The target is a MoaD/ThiS family protein from a Deltaproteobacteria bacterium.

Target sequence: MWRSSWPTMTRSRKVKVKIKFFAGLRKFSPDGDGFGELSIEDDSTVADILKALKVPPEKPSIILINGVHGDRDSSINDGDTISVFPPVAGG

Starting antibody Fv, with each chain numbered sequentially: VH: QVQLQESGPGLVAPSQSLSITCTVSGFSLTSNNINWVRQPPGKGLEWLGMIITGGRTYYNSALKSRLSISKDNSKSQVFLKMNSLHTDDTARYYCARMDVKDEMYWGQGTTLTVSS VL: DIVLTQSPASLSASVGETVTITCRASGNVVIPVAWYQQKQGKSPQLLVYYTDQLKDGVPSRFSGSGSGTQYSLKINSLQPDDFGSYYCQHQFKVPRTFGGGTKLEIK

Here is the predicted structure of the unmutated complex.
Amino acid sequence: MWRSSWPTMTRSRKVKVKIKFFAGLRKFSPDGDGFGELSIEDDSTVADILKALKVPPEKPSIILINGVHGDRDSSINDGDTISVFPPVAGG
Amino acid sequence: QVQLQESGPGLVAPSQSLSITCTVSGFSLTSNNINWVRQPPGKGLEWLGMIITGGRTYYNSALKSRLSISKDNSKSQVFLKMNSLHTDDTARYYCARMDVKDEMYWGQGTTLTVSS
Amino acid sequence: DIVLTQSPASLSASVGETVTITCRASGNVVIPVAWYQQKQGKSPQLLVYYTDQLKDGVPSRFSGSGSGTQYSLKINSLQPDDFGSYYCQHQFKVPRTFGGGTKLEIK
Repeated sequence: MWRSSWPTMTRSRKVKVKIKFFAGLRKFSPDGDGFGELSIEDDSTVADILKALKVPPEKPSIILINGVHGDRDSSINDGDTISVFPPVAGG
Repeated sequence: QVQLQESGPGLVAPSQSLSITCTVSGFSLTSNNINWVRQPPGKGLEWLGMIITGGRTYYNSALKSRLSISKDNSKSQVFLKMNSLHTDDTARYYCARMDVKDEMYWGQGTTLTVSS
Repeated sequence: DIVLTQSPASLSASVGETVTITCRASGNVVIPVAWYQQKQGKSPQLLVYYTDQLKDGVPSRFSGSGSGTQYSLKINSLQPDDFGSYYCQHQFKVPRTFGGGTKLEIK
């Protein structure tokens, strides 16, 4: 039998995420409308996504992952929704 | 065509458990979150919880101890379970899908009456 | 949890009038808000998302706005089809709570 001749499978793992930008950050979405879907490496963080979308690091103030507070260093799972908000506008 | 259809028992006695099934078509549960909302007769909308694509669940904190949401992606079904029913749980129960652009598509809802 | 205080609870108006429904969020953070219309015997339908974005297909006489933590739905030139109930919902963090609703009735 040729079982020992089976090649080792190397697979690049990508995950799909949704991103939502609010207010003045909407322009950083892939289509400029505040929404996007991205396929990214499975070890990516929120910071990696923001860098890929060319978001200046000082612009985001609140980051939510599936409606729960996160941050730039938060890891990303397949199917996550990341919501990014600018600083609160004063009263 | 996006569609959501709720089905449940209709009438249940107090202290029993509820199970409602949301069957979806026109989209995949692997790429869409499902929310559950209820509306008591003549009253407003109350968010119950949601299940995200990866299977993680989030609940209304006032009801969390009695709620469970699960899904079967291959059957295109989402399940709402609620224990220890009260007459105050009488309501129309909806499932709803929210897409990436925050367009929400609601089912028709199914009525649950909790009465002895 | 974010509480949405919606007012008025009930409103009577005539066809052709302009009405405004308000929703105030607890806390001091500006958040995104959606507005839903529910016609008698029907499921809720989205009108406005992200505070001021009109859903495709919704007539332009509907508009949403926000000022601080107060959010408004304005309906210009009311049509017969506009009578029903209206709900705000925030689109910020879980739980995604609703306002108490506004019933818009024909005068």

None of these antibodies has been made or assayed, so every structure and binding effect is a computed prediction.

Is the interaction with the target likely to be reinforced by heavy-chain Asp102Gln? No, it is predicted to be undermined. In the parent, the best design so far, Asp102 forms a salt bridge with target Lys20. The variant cannot be placed reliably on the target, so its contacts are unknown. Glutamine can hydrogen bond but carries no charge, which suggests that the charge pairing matters. The parent keeps aspartate.

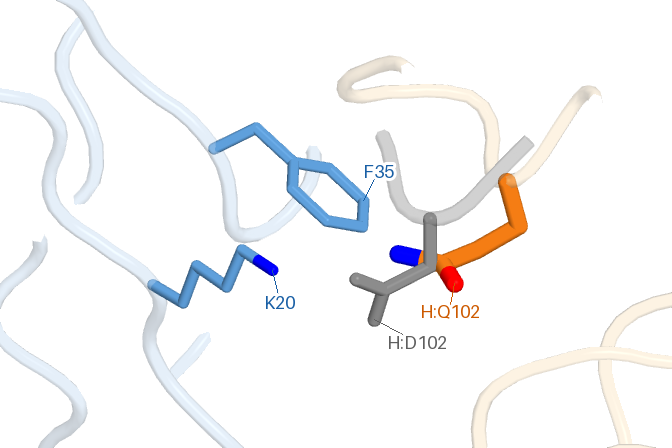
Heavy-chain Asp102Gln overlaid on the parent's pose, with the old side chain gray, the new one orange, and target Lys20 and Phe35 blue. Throughout, dashed lines are the polar contacts of just the one model drawn; a bond that most other predictions lack is treated as absent in the text.

In what direction, if any, would heavy-chain Lys101His move binding to the target? Predicted binding stays about where it is. Lysine forms a salt bridge with target Asp33 and rests against target Phe35, whereas histidine holds no steady contact. A few contacts shift elsewhere too. The salt bridge therefore appears dispensable, but the mutation offers no gain and is not kept.

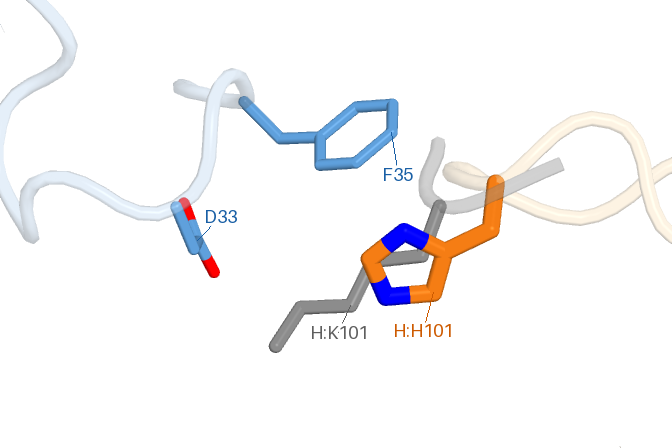
Heavy-chain Lys101His beside target Asp33 and Phe35.

Are heavy-chain Ser31Tyr and light-chain Val94Ser together tolerated without loss of affinity? No, predicted affinity falls. In the parent, the Ser31 backbone hydrogen bonds to target Lys18, while Val94 lies against target Gly67 and shares a backbone hydrogen bond with it. The variant gives no trustworthy bound structure. Tyrosine may crowd its site, or serine may support its loop less well than valine, but the effects cannot be separated. Both mutations are dropped.

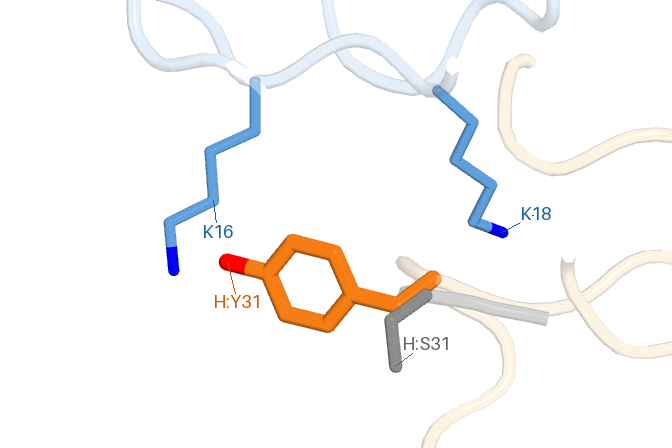
Heavy-chain Ser31Tyr near target Lys16 and Lys18.

Is light-chain Tyr49Asn likely to reinforce the interaction? No, it is expected to leave it much as it is. This framework tyrosine touches target Phe35, and the smaller, polar asparagine makes no lasting contact. The meeting of the two rings seems to contribute little, perhaps because other antibody residues also cover Phe35. The parent is unchanged.

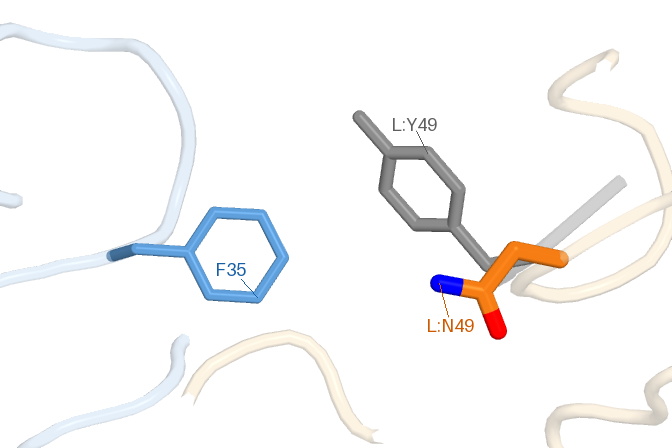
Light-chain Tyr49Asn next to target Phe35.

Which way, if at all, would heavy-chain Tyr58Asn with light-chain Pro32Phe move binding? Sharply downward, according to the prediction. Tyr58, in CDR-H2, lies against target Asn66 and Val68, and Pro32, in CDR-L1, meets target Phe22 and Phe85. No dependable pose emerges for the variant. Removing a broad ring from the first site could cost packing, and adding one at the second could cause crowding. Either or both may be responsible, and neither is kept.

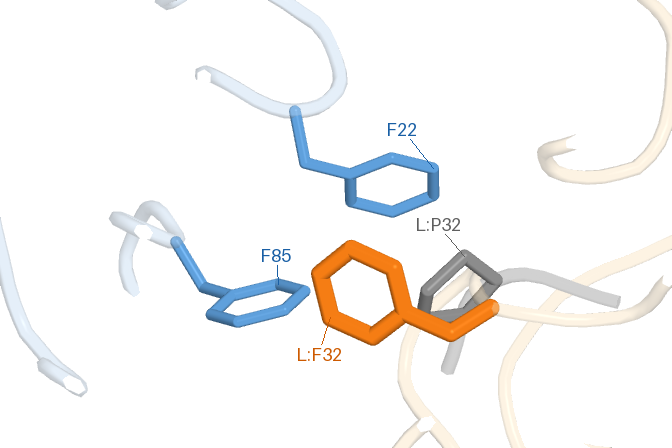
Light-chain Pro32Phe overlaid on the parent's pose, with target Phe22 and Phe85.

Is light-chain Tyr49Trp tolerated without loss of affinity? Yes, with predicted affinity essentially unchanged. Tryptophan touches target Phe35 as tyrosine does, although neighboring light-chain Tyr50 and Asp52 lose their polar bonds to target Arg26. Since both smaller and larger side chains make little difference, position 49 appears permissive. Tyrosine stays.

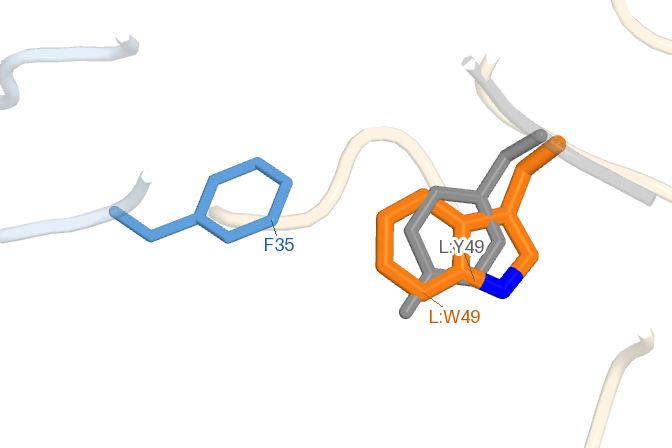
Light-chain Tyr49Trp next to target Phe35.

Is the interaction likely to be reinforced by light-chain Lys93Ile? Yes, it is predicted to be stronger. In CDR-L3, lysine rests on target Gly67, whereas isoleucine reaches target Leu64. A branched hydrocarbon suits a leucine surface and avoids the cost of partly burying a charge, which may explain the gain, though contacts also come and go elsewhere. This variant becomes the parent.

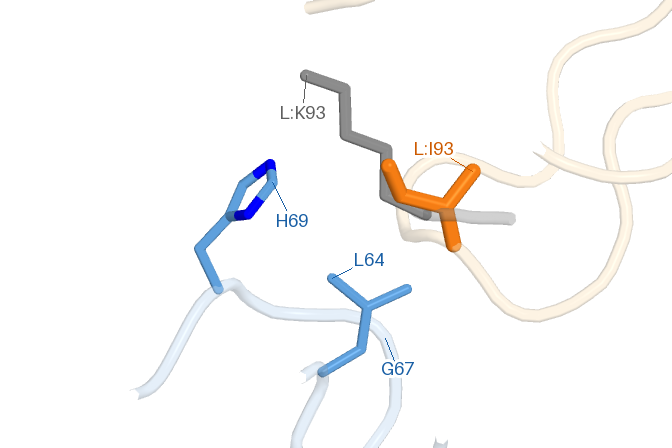
Light-chain Lys93Ile with target Leu64, Gly67 and His69.

In what direction, if any, would light-chain Pro32Leu move binding? Upward, by a large predicted margin. Leucine meets the same target rings as proline, Phe22 and Phe85. Around it, light-chain Val30 gains contact with target Phe85, and light-chain Phe92 leaves target Phe22 and settles against target Ile62 and Leu64. Leucine probably fills this hydrophobic patch more fully, and releasing proline's backbone constraint may help the loop adjust. The mutation is carried forward.

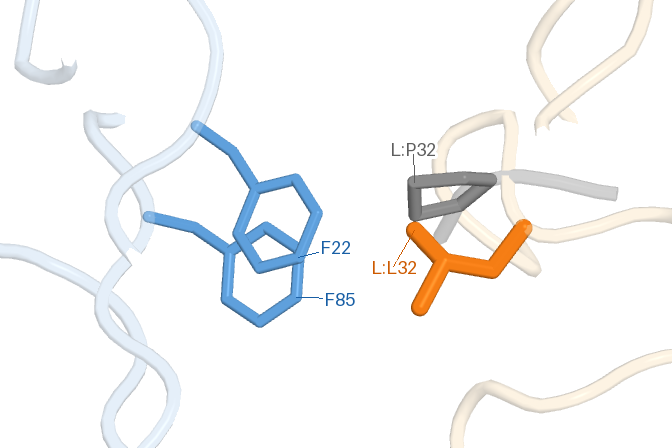
Light-chain Pro32Leu with target Phe22 and Phe85.

Is light-chain Leu32Tyr tolerated without loss of affinity? No, modelled affinity drops. Tyrosine still touches target Phe22 and Phe85 and adds a hydrogen bond to target Lys20, but the backbone of heavy-chain Val100 loses its own bond to that lysine. A rigid ring may fit here less well than leucine, a reading consistent with the earlier variant containing phenylalanine. Leucine stays.

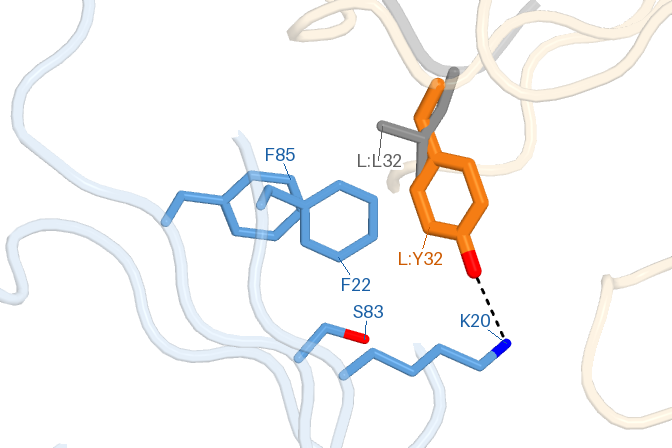
Light-chain Leu32Tyr among target Lys20, Phe22, Ser83 and Phe85.

Are heavy-chain Asn33Asp and Val100Ile together likely to reinforce the interaction? Yes, the computed interaction strengthens. In CDR-H3, isoleucine keeps valine's backbone hydrogen bond to target Lys20 and adds packing against target Lys18 and Phe35. In CDR-H1, Asn33 has no stable contact, and aspartate only grazes target Lys18 and Thr81. The extra hydrocarbon may help, as may a negative charge near the lysine, but neither is tested alone. Both pass into the parent.

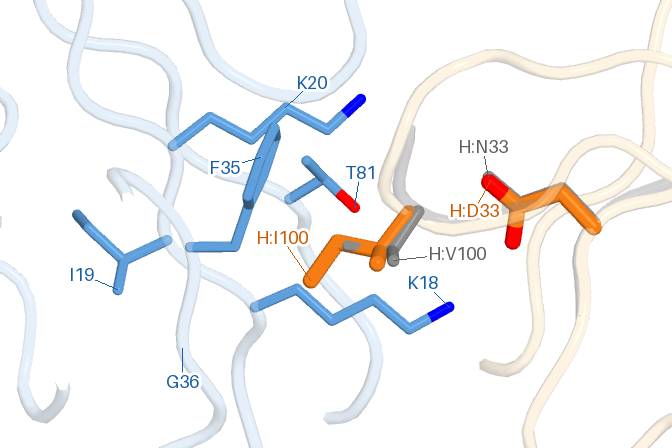
Heavy-chain Val100Ile and Asn33Asp with target residues including Lys18, Lys20, Phe35 and Thr81.

Which way, if at all, would heavy-chain Asn32Asp with light-chain Arg96Tyr move binding? Predicted binding moves upward. Before and after, heavy-chain residue 32 only brushes target Lys18, and light-chain residue 96 only brushes target Asn66 and Gly67. Light-chain Ile93 gains contact with target His69, but the contacts do not clearly explain the result. Both mutations make the antibody less positive, which might suit a surface bearing lysines. They are carried forward together.

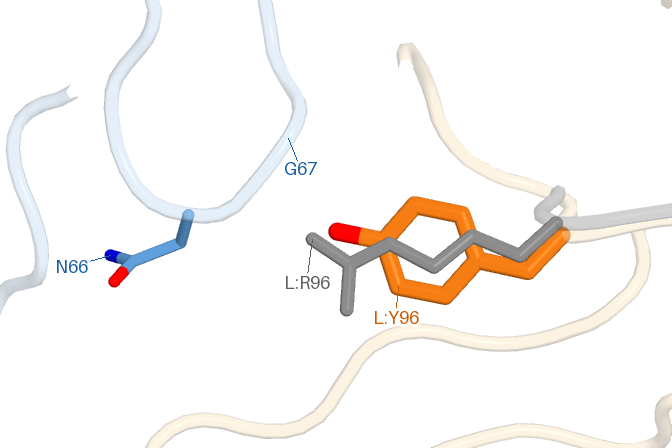
Light-chain Arg96Tyr near target Asn66 and Gly67.

Is heavy-chain Ile52Val tolerated without loss of affinity? Yes, expected affinity is about the same. Valine is one carbon smaller, yet it still reaches target Asn66 from CDR-H2, and heavy-chain Met50 picks up contact there too. The extra carbon seems unnecessary, but removing it brings no advantage, so the parent retains isoleucine.

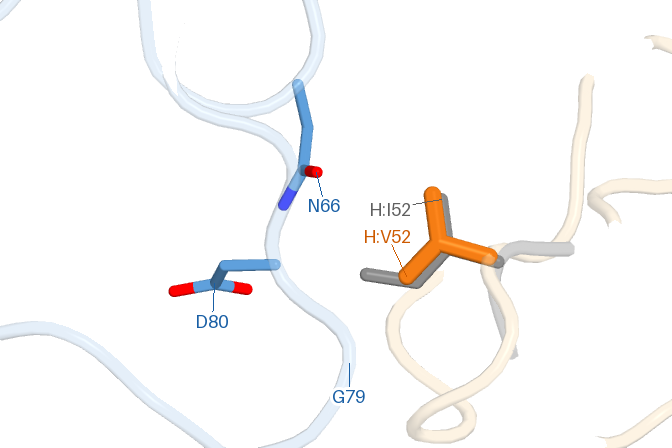
Heavy-chain Ile52Val with target Asn66, Gly79 and Asp80.

Is light-chain Ile93Leu likely to reinforce the interaction? No, its predicted strength is left much as it is. Isoleucine touches target Leu64 and His69, while leucine touches target Val68 and His69. Elsewhere, heavy-chain Asp32 forms a salt bridge with target Lys18, and light-chain Phe92 loses target His69. Hydrophobic character may matter more at position 93 than exact shape or partner. Isoleucine stays.

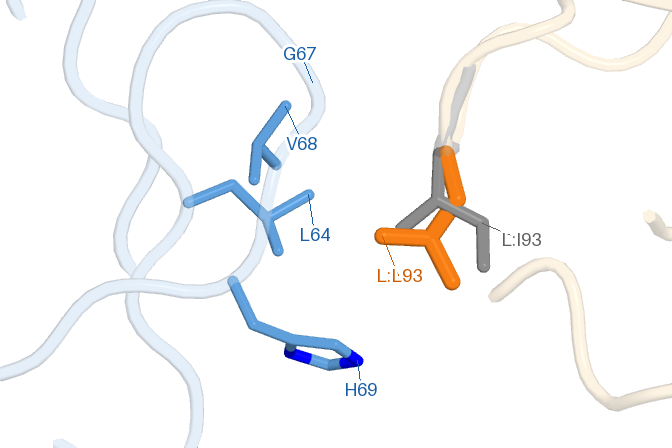
Light-chain Ile93Leu with target Leu64, Gly67, Val68 and His69.

In what direction, if any, would heavy-chain Ile52Trp with light-chain Ile93Met move binding? In the prediction, it stays put. Methionine preserves the contacts with target Leu64 and His69. Tryptophan extends beyond target Asn66 to Gly67 and Thr81, but heavy-chain Tyr58 loses both its hydrogen bond and its packing with that asparagine. Gains and losses may cancel, so a wider reach need not be an advantage. Neither mutation is adopted.

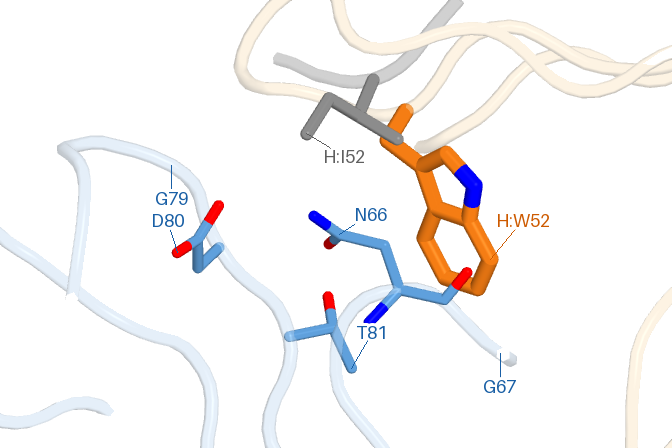
Heavy-chain Ile52Trp with target residues including Asn66, Gly67 and Thr81.

Are light-chain Lys55Ala and Phe92Leu together tolerated without loss of affinity? Yes, computed affinity hardly changes. Position 55 has no steady contact with the target as either lysine or alanine. At position 92, leucine keeps target Leu64 and Phe85 but gives up target Ile62 and His69. The retained contacts may be the more useful ones, and an aromatic ring does not appear essential. The parent remains as it is.

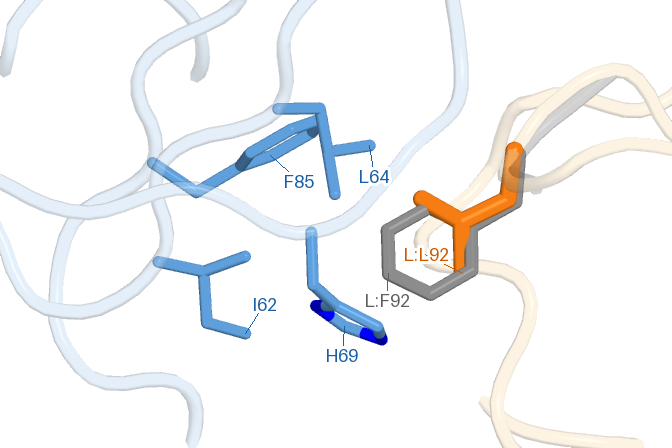
Light-chain Phe92Leu with target Ile62, Leu64, His69 and Phe85.

Is the interaction likely to be reinforced by heavy-chain Ile100Glu with light-chain Leu32Pro? No, it is predicted to be severely undermined. Glutamate still touches target Lys18 but forms no salt bridge, and it loses the contact with target Phe35 and the backbone bond to target Lys20. Proline still meets target Phe22 and Phe85, while light-chain Val30 loses its hold on the latter. Undoing the favorable Pro32Leu mutation plausibly explains much of the decline, and glutamate's share is unknown. Both mutations are discarded.

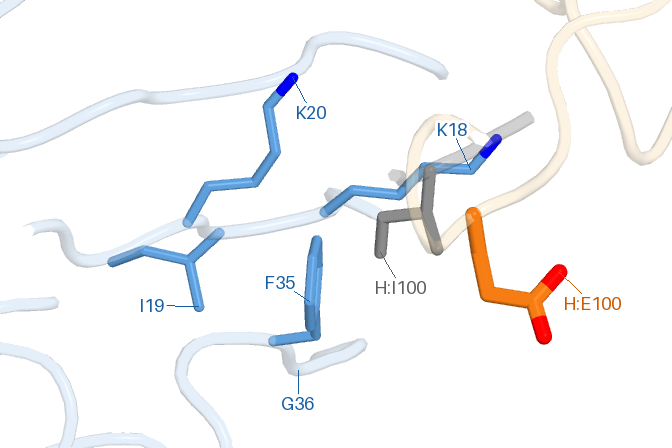
Heavy-chain Ile100Glu with target residues including Lys18, Lys20 and Phe35.

The best design overall combines heavy-chain Asn32Asp, Asn33Asp and Val100Ile with light-chain Pro32Leu, Lys93Ile and Arg96Tyr. Its interface is modelled with confidence, and it is predicted to bind far better than the starting antibody.

Final sequence: VH: QVQLQESGPGLVAPSQSLSITCTVSGFSLTSDDINWVRQPPGKGLEWLGMIITGGRTYYNSALKSRLSISKDNSKSQVFLKMNSLHTDDTARYYCARMDIKDEMYWGQGTTLTVSS VL: DIVLTQSPASLSASVGETVTITCRASGNVVILVAWYQQKQGKSPQLLVYYTDQLKDGVPSRFSGSGSGTQYSLKINSLQPDDFGSYYCQHQFIVPYTFGGGTKLEIK

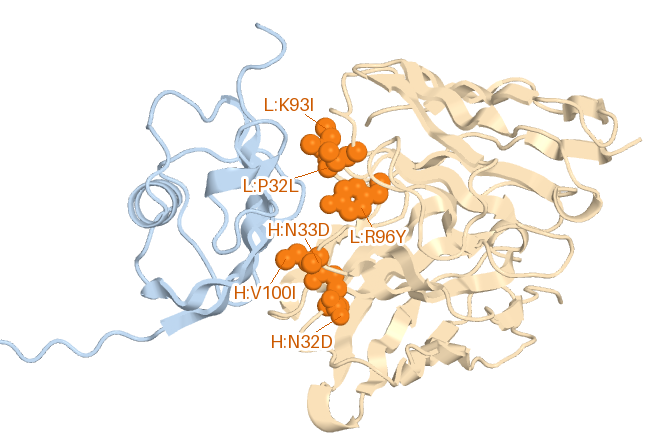
The whole final complex, with the target pale blue, the antibody pale orange, and side chains that differ from the start as orange spheres.

Above all, the predictions favor well-fitted hydrophobic side chains on the light chain. Leucine at position 32, against target Phe22 and Phe85, brings the largest gain. Position 93, near target Leu64 and His69, prefers isoleucine to lysine and appears to accept leucine or methionine. Position 92 can cover target Leu64 and Phe85 with phenylalanine or leucine.

Around target Lys18, Lys20 and Phe35, the predictions favor keeping the acidic heavy-chain Asp102. They also favor heavy-chain Ile100 with Asp33, and heavy-chain Asp32 with light-chain Tyr96, though only as tested pairs. Heavy-chain Ser31 and Tyr58 and light-chain Val94 supply hydrogen bonds and are sensible to preserve, again on evidence from paired mutations. Light-chain position 49 and heavy-chain positions 52 and 101 tolerate the replacements tried without rewarding them.

The predictions argue against removing the charge at heavy-chain position 102 and against replacing light-chain Leu32 with proline or tyrosine. With less certainty, they also disfavor phenylalanine at that light-chain position and glutamate at heavy-chain position 100.